# A helical minibinder on an actinomycete TIR domain

The starting design is a 74-residue minibinder with three helices, two of which lie against its target, a toll/interleukin-1 receptor (TIR) domain-containing protein from Actinomycetes. The structures here are predictions, and every verdict on binding is computed from them, not measured.

Target sequence: MPQVFINYRRATDAYAAALLDELLSRELGSRRVFRASKSIPAGSDYVSEISEAIASCDAMLVVVGVGWSESFPVSGDGREDWVLREIREALEARKVIIPIILSGASVIRRESIPEDLAGLAFLQYLRFDYRNSAQDAIHISRRLRERFPRGSIWSHWKQSRTN

Starting binder: MEEIRREIDRAQRELKEILEAQGMRSSAERKTYGIIESYELMSDLFDEDEDTEERLREFLEYLRELAEKFRAEQ

Co-folded model of the target and the binder:
């Protein structure tokens, strides 16, 4: 079963992220789905727990809600960028990023995000619409299982390389 | 449309070879590699023809720009 990390903007997308977590947990198992407000024990080192969850995940699901990028350009002064910090760490750890576009949200645009993350704008994405949430979660979980079967992650393309 | 996809496959392979030869020592190199791997995983999962063509052309240009950039840093 795939191990997934839910990355989301707490101020605007917390409810959608919680619903996604609930529905994906039914499909994958609750231990397979990391979401900081669910998965981090009280009194734990928050930064350490997030880093460990990123290191152990197969994929990071980046929840993109309405206004997702509008907050980041202003906050790009370094005051609050937990969402981008987690994405950067996942990319450096060679984790797969899958944008999850919420109902009414725009796809990620290159001009709306920092240049070091410009590649996000070109990723294929999946949708999660609250009006069809159960079916969307089943679809997302199926795509994840297809790409991460039983821990043989990307083995078919990695076998064409020395390692 | 298929021509652009073949060019993207070629550009991705070239960029990965450059990054691997350099050892992915910088944060920029590692993040770029992660983007390529993420795109490859999703390339056959979802296809919206209308938006995909323009995005494919932009992506190809992006990959070529990065390959040129990282070659110059060797």
């Amino acid at each position: 079963m795939p191990q997934v990390f839910i990355n989301y903007r707490r101020a605007t997308d917390a409810y959608a992220a919680a619903l996604l977590d609930e529905l994906l947990s039914r499909e994958l198992g609750s231990r397979r789905v990391f979401r900081a407000s669910k998965s981090i024990p009280a009194g734990s080192d928050y930064v350490s727990e997030i880093s460990e969850a990123i290191a152990s995940c197969d994929a990071m699901l980046v929840v993109v809600g309405v206004g997702w990028s509008e907050s980041f350009p202003v906050s790009g002064d370094g005051r609050e960028d937990w969402v981008l910090r987690e994405i950067r760490e996942a990319l450096e750890a060679r984790k797969v990023i899958i944008p999850i576009i919420l109902s009414g949200a725009s796809v990620i645009r290159r001009e709306s995000i920092p240049e070091d993350l410009a590649g996000l704008a070109f990723l294929q994405y999946l949708r999660f619409d609250y009006r069809n949430s159960a079916q969307d979660a089943i679809h997302i979980s199926r795509r994840l299982r297809e790409r991460f079967p039983r821990g043989s992650i990307w083995s078919h393309w990695k076998q064409s390389r020395t390692n | 449309m298929e021509e652009i996809r073949r060019e993207i496959d070629r550009a991705q392979r070239e960029l990965k070879e450059i990054l691997e030869a350099q050892g992915m020592r910088s944060s920029a190199e590692r993040k770029t590699y992660g983007i390529i791997e993420s795109y490859e995983l999703m390339s056959d999962l979802f296809d919206e023809d209308e938006d995909t063509e323009e995005r494919l052309r932009e992506f190809l240009e992006y990959l070529r720009e990065l390959a040129e950039k990282f070659r110059a840093e060797q």

Residues numbered above 74 belong to the target, and the rest to the binder. Helix 2 runs across the site, with Ser27, Arg30 and Lys31 beside the target's Glu92. Further along, Ile35 sits among Leu91, Gly119, Leu120 and Leu123, Ser38 and Met42 meet the strand from Val96 to Ile98, and Leu41, Asp44 and Leu45 reach Arg147. Helix 3 brings Phe59 and Tyr62 against the target's Phe122.

Each candidate is built on the baseline, the best design so far, and compared with it. Mutations come in pairs, so their separate effects usually have to be inferred.

## Around the target's Phe122 and Glu92

The first candidate has arginine in place of Tyr33 and leucine in place of Tyr39. For binding to the target, the pair is predicted to be strongly detrimental. Tyr33 lies against the target's Arg94, and an arginine there sets one positive charge beside another. Leu39 still reaches Leu123 but loses the tyrosine's contact with Phe122. Repulsion and lost aromatic packing could each contribute.

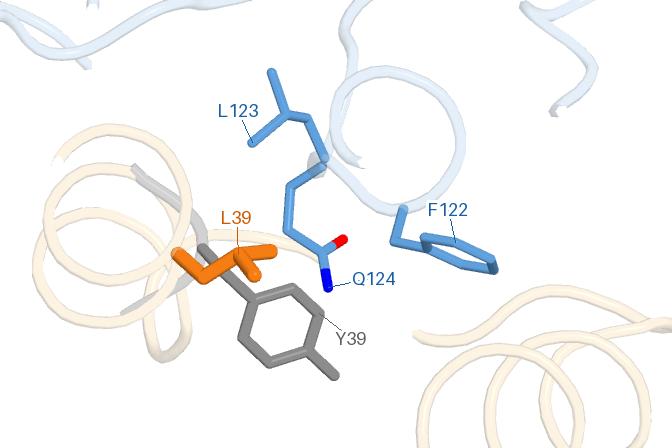
Leucine in place of Tyr39 near Phe122, Leu123 and Gln124, with the old side chain gray, the new one orange and target residues blue. Throughout, dashed lines are the polar contacts of just the one model drawn; the text counts only contacts that most of the models share.

With lysine in place of Ser27 and alanine in place of Tyr62, modelled binding is greatly diminished. Lys27 touches Glu92 without the serine's hydrogen bond, and Arg30 loses its salt bridge to that glutamate. Tyr62 spans Arg110, Ala118, Gly119 and Phe122 and hydrogen-bonds to the Gly119 backbone, whereas alanine reaches only Phe122. Tyr39 also comes away from the target, so the damage extends beyond the mutated positions.

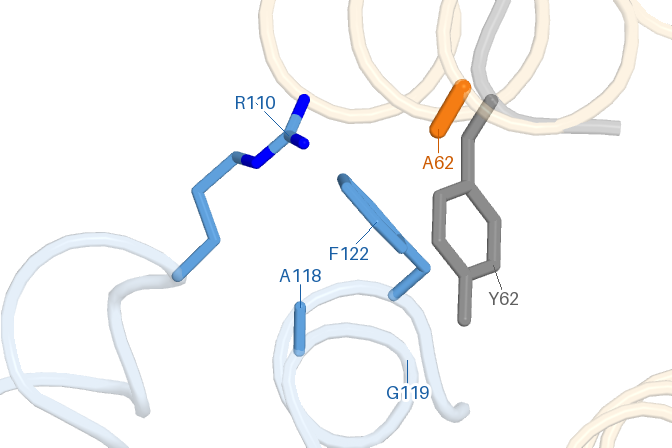
Alanine in place of Tyr62, with the target's Arg110, Ala118, Gly119 and Phe122.

Given glutamate in place of Lys31 and lysine in place of Glu58, engagement with the target likely remains steady. Lys31 pairs with Asp116 but sits near the positive Arg88. Glu31 does the reverse, pairing with Arg88 while sitting near the negative Glu92 and Asp116. This mixed patch seems to offer either charge a compromise. Lys58 only grazes Phe122, where the glutamate rests against it. The starting design stays as the baseline.

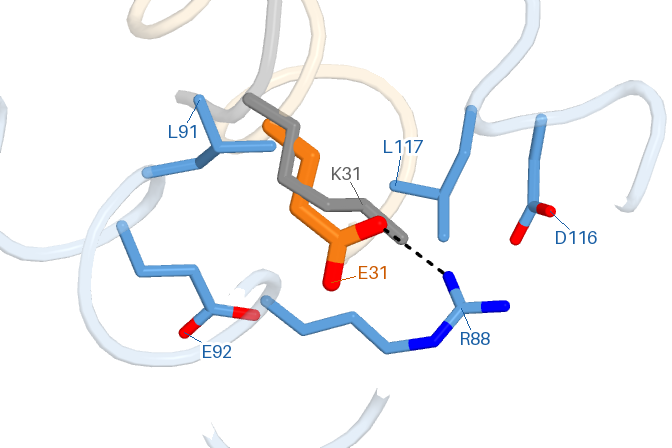
Glutamate in place of Lys31, among the target's Arg88, Leu91, Glu92, Asp116 and Leu117.

Tryptophan in place of Asp44, together with lysine in place of Tyr62, is predicted to be severely detrimental. The candidate cannot be placed on the target with confidence, so its contacts are unknown. The mutations remove the aspartate that pairs with Arg147 and the ring that covers Gly119 and Phe122, and either loss might matter.

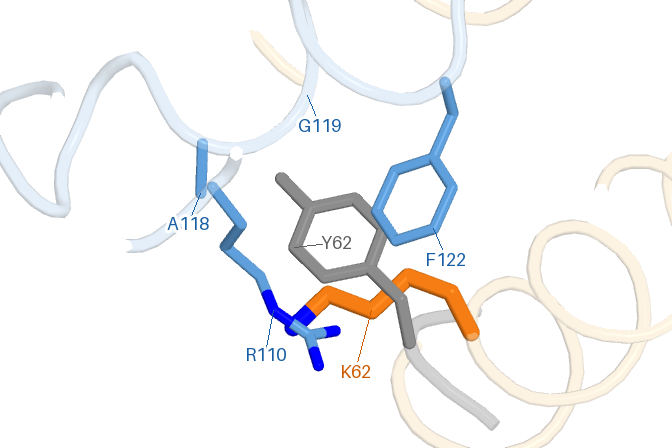
Lysine in place of Tyr62, shown with the target's Arg110, Ala118, Gly119 and Phe122.

The next candidate carries glutamine in place of Glu20 and arginine in place of Tyr62, and its computed binding is diminished. Position 20 has no lasting contact with the target in either form, which points to position 62. Arg62 finds a salt bridge with Glu115 and still touches Phe122, but gives up Arg110, Ala118 and Gly119. The new charge pair apparently cannot replace a broad ring lying on that surface.

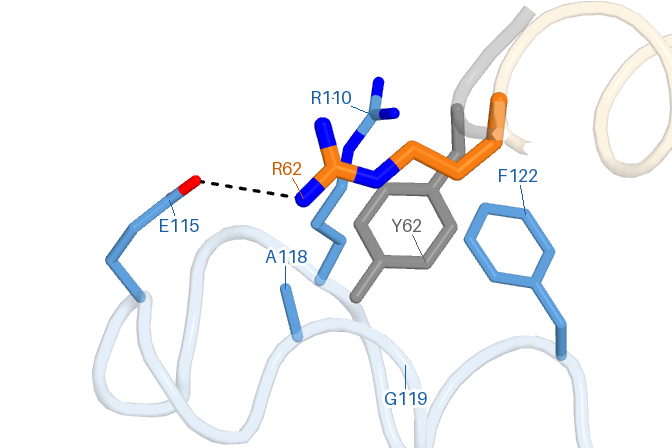
Arginine in place of Tyr62, beside the target's Arg110, Glu115, Ala118, Gly119 and Phe122.

## Helix 2 along the strand and its flanking arginines

With aspartate in place of Glu37 and phenylalanine in place of Leu45, engagement likely holds level. The shorter acid keeps the salt bridge to Arg94. Phe45 stays against Arg143 and Arg147 and adds Leu126, though the backbone hydrogen bond to Arg143 goes. There seems to be room for a ring here but little reward, and neither mutation is kept.

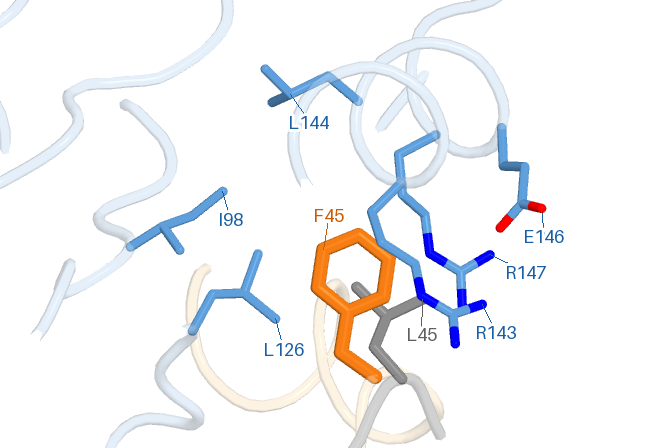
Phenylalanine in place of Leu45, with target residues including Leu126, Arg143 and Arg147.

For binding, tyrosine in place of Arg30 with proline in place of Ser38 is predicted to be highly detrimental. Tyr30 loses the salt bridge to Glu92 and finds no stable partner. Ser38 hydrogen-bonds to the backbone of the target's Ile97, whereas proline has no donor, tends to bend a helix and only brushes Leu123. The whole binder shifts, and Ser27, Lys31 and Tyr33 all lose contacts.

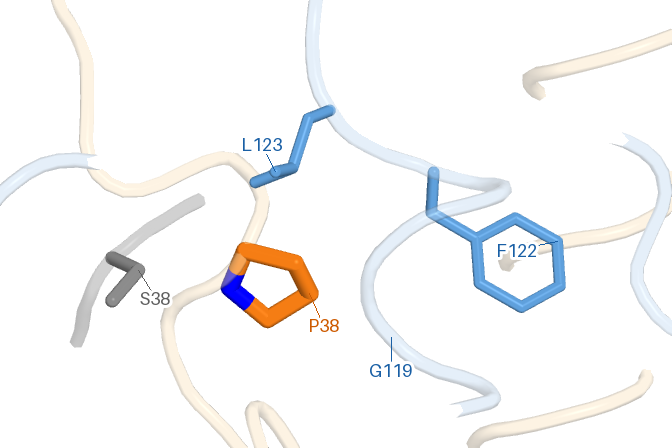
Proline in place of Ser38 near the target's Gly119, Phe122 and Leu123, with the old binder laid onto the new pose.

## The loop and helix 3 beside Gln124 and Phe122

Here the mutations are glutamate in place of Asp47 and tyrosine in place of Phe59, and predicted binding is enhanced. Asp47, in the loop after helix 2, makes no regular contact, and the longer glutamate just reaches Gln124. Tyr59 rests on Phe122 much as phenylalanine does. These small differences do not explain the gain or show which mutation provides it. Both are carried forward as the new baseline.

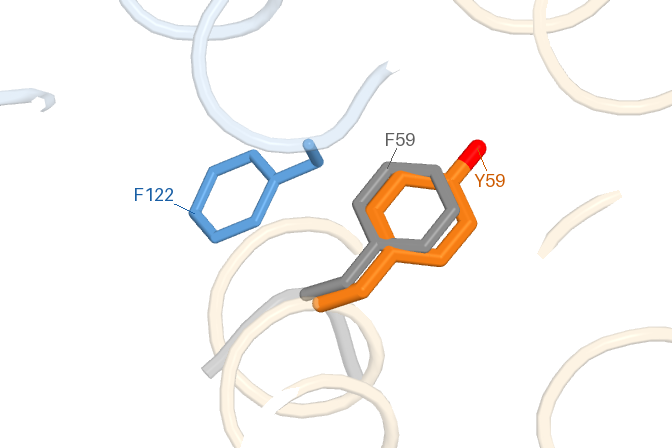
Tyrosine in place of Phe59, next to the target's Phe122.

With histidine in place of Glu47 and valine in place of Tyr59, engagement likely fades. His47 loses the glancing contact with Gln124. Val59 still touches Phe122, but a small, branched side chain offers less surface than a ring and suits a helix less well. That is a plausible cause, though the contacts change too little to settle it.

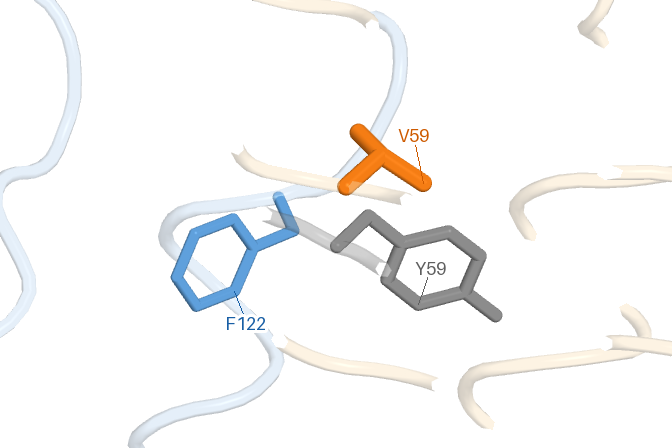
Valine in place of Tyr59, beside the target's Phe122.

## Helix 2 from Glu92 to Arg143

Alanine in place of Ser27 with histidine in place of Met42 is predicted to be detrimental. Without the hydroxyl, position 27 cannot hydrogen-bond to Glu92. His42 makes a hydrogen bond to the Ile97 backbone and touches Leu123 and Gln124, but leaves the methionine's nonpolar partner, Ile98. Nearby, Leu41 loses Phe148 and Asp44 its salt bridge to Arg147. The new polar contact does not appear to cover these losses.

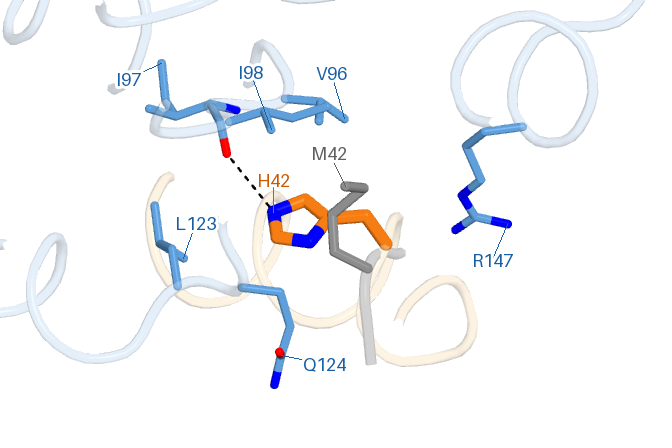
Histidine in place of Met42, with the target's Val96, Ile97, Ile98, Leu123, Gln124 and Arg147.

Another candidate has threonine in place of Ile35 and lysine in place of Met42; its modelled binding is sharply diminished. Ile35 nestles against Leu91, Gly119, Leu120 and Leu123, and threonine keeps only Gly119. Lys42 leaves Ile98 and scarcely reaches Gln124, while Leu41 and Asp44 lose their polar links to Arg147. Both mutations put polar groups where the target offers hydrocarbon, which probably accounts for the size of the drop.

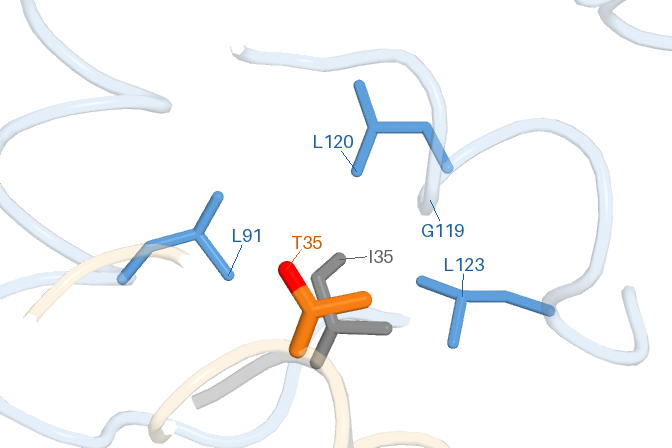
Threonine in place of Ile35, facing the target's Leu91, Gly119, Leu120 and Leu123.

With phenylalanine in place of Leu45 and glutamate in place of Phe46, engagement is likely unchanged. Phe45 keeps Arg143 and adds Arg147, although Asp44 loses its salt bridge there. Glu46 lies against Gln124 as the phenylalanine does, suggesting that this loop position does not need a ring. The baseline stands.

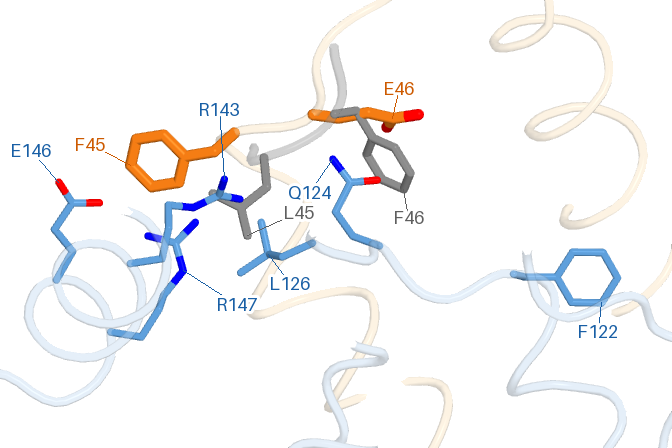
Phenylalanine in place of Leu45 and glutamate in place of Phe46, with target residues including Gln124, Arg143 and Arg147.

Glutamine in place of Ser38 with tyrosine in place of Leu45 is expected to be very detrimental. Gln38 keeps the hydrogen bond to Ile97 and adds packing on the strand, but Ile35 loses Leu120 and Leu123. Tyr45 remains on Arg143. Since a similar ring is tolerated at 45, the likelier cause is the longer side chain at 38, which may prop the helix away from the target's leucines.

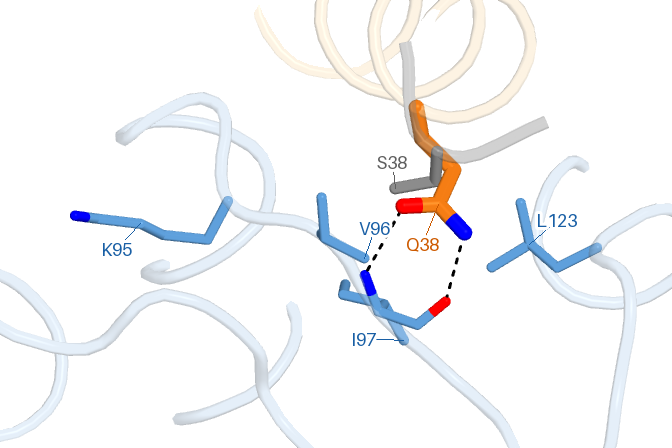
Glutamine in place of Ser38, with the target's Lys95, Val96, Ile97 and Leu123.

With asparagine in place of Glu37 and aspartate in place of Ser38, predicted binding is diminished. Asn37 gives up the salt bridge and is left at the fringe of Arg94. Asp38 keeps a hydrogen bond to the Ile97 backbone, but presses a charge against the nonpolar Val96, Ile97 and Leu123. Shedding water from that carboxylate is probably costly, though the mutation at 37 may contribute too.

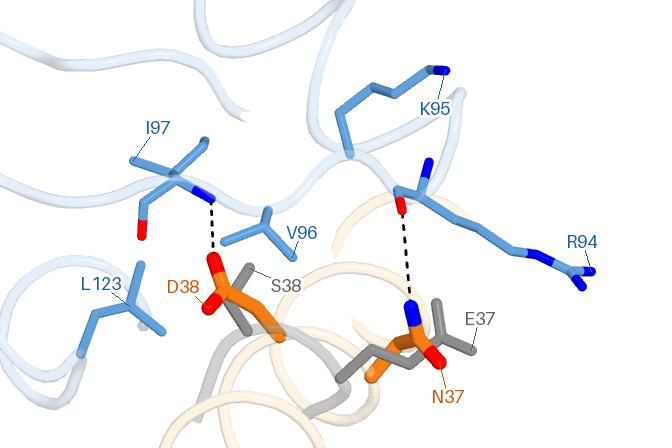
Aspartate in place of Ser38 and asparagine in place of Glu37, beside the target's Arg94, Lys95, Val96, Ile97 and Leu123.

Given valine in place of Glu37 and alanine in place of Leu41, engagement likely intensifies. Val37 trades the salt bridge for packing against Arg94. Ala41 loses the leucine's packing on Arg147 and Phe148 but keeps Val96 and the backbone hydrogen bond to Arg147. Meanwhile Ser38 gains a hydrogen bond to the Lys95 backbone, and Met42 reaches Val96. Smaller side chains may let the helix settle closer to the strand. Both mutations join the baseline.

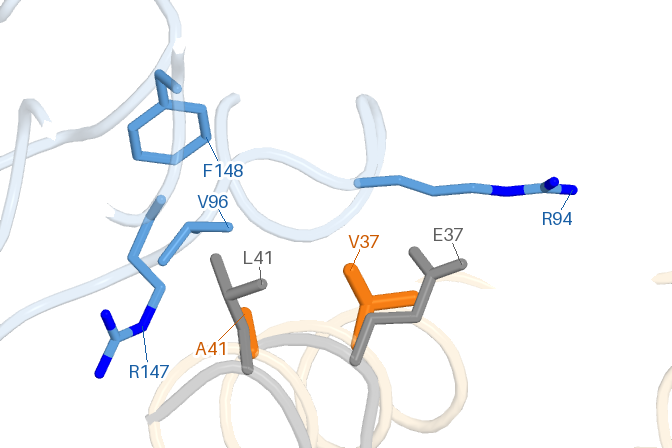
Alanine in place of Leu41 and valine in place of Glu37, with the target's Arg94, Val96, Arg147 and Phe148.

## The Gly119 surface and the patch around Arg88

Glutamate in place of Ala28 with tryptophan in place of Tyr62 is predicted to be neutral, and is not kept. Neither residue at 28 settles against the target. Trp62 covers Gly119 and Phe122 but loses Ala118 and the hydrogen bond to Gly119. Elsewhere, Glu65 loses its salt bridge to Arg110 and Asp44 gains one to Arg143. Set beside the earlier mutations at 62, this suggests the ring matters more than the hydroxyl.

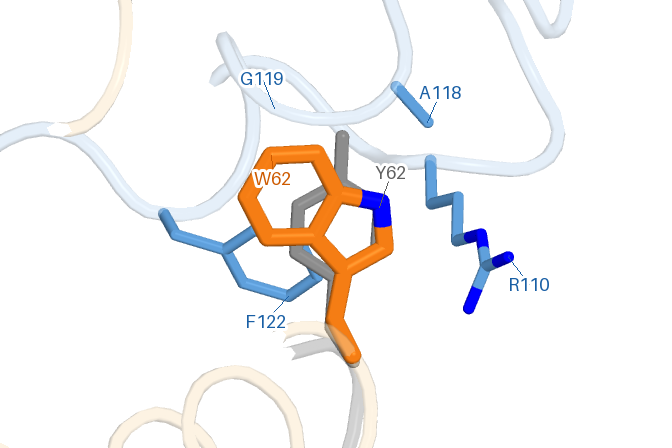
Tryptophan in place of Tyr62, with the target's Arg110, Ala118, Gly119 and Phe122.

With glutamate in place of Ala28 and tyrosine in place of Lys31, computed binding is preserved. Glu28 again has no fixed partner. Tyr31 keeps the lysine's packing and adds Leu117, shedding both the salt bridge to Asp116 and the repulsion from Arg88. Ser27 loses its hydrogen bond to Glu92, and Ser38 the one to Lys95. Gains and losses seem to cancel, and the baseline is unchanged.

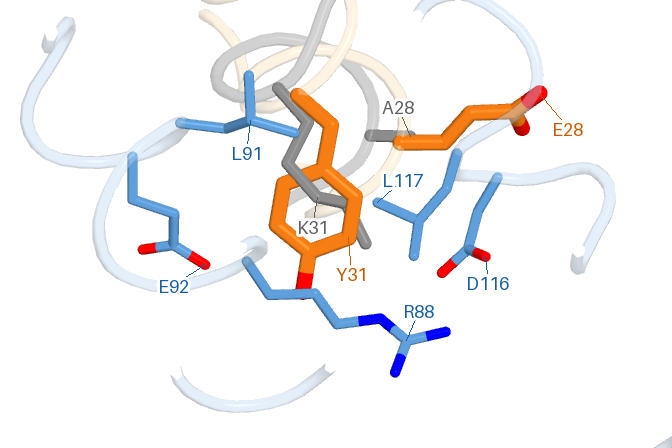
Tyrosine in place of Lys31 and glutamate in place of Ala28, with the target's Arg88, Leu91, Glu92, Asp116 and Leu117.

## What the target asks of a binder

The best design overall has valine in place of Glu37, alanine in place of Leu41, glutamate in place of Asp47 and tyrosine in place of Phe59. It is predicted to bind better than the starting design, and its interface is modelled with confidence.

Final binder: MEEIRREIDRAQRELKEILEAQGMRSSAERKTYGIIVSYEAMSDLFEEDEDTEERLREYLEYLRELAEKFRAEQ

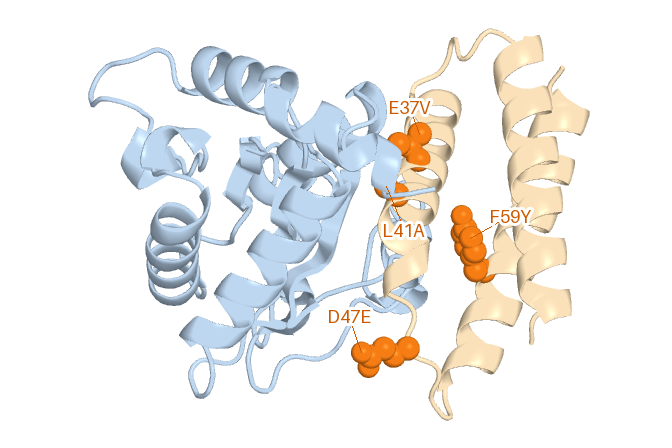
The final complex, with the target pale blue, the binder pale orange and the side chains that differ from the start as orange spheres.

The predictions favor a binder whose second helix lies snugly on the target's strand and neighboring leucines. That means nonpolar side chains at 35 and 42, such as isoleucine and methionine, and a small hydrogen-bonding serine at 38, with valine at 37 and alanine at 41 favored as a pair. Around the target's Gly119 and Phe122 they favor aromatic rings: tyrosine or tryptophan at 62, tyrosine at 59 (introduced with Glu47), and probably tyrosine at 39. Ser27 and Arg30 appear worth keeping opposite Glu92, although neither is tested alone.

There is latitude at binder positions 28, 31, 45, 46 and 58. The mutations to avoid, judging from the pairs they appear in, are polar or charged side chains at 35 and 42, proline or anything bulky or charged at 38, loss of the ring at 39, 59 or 62, and a positive charge at 33 facing the target's Arg94.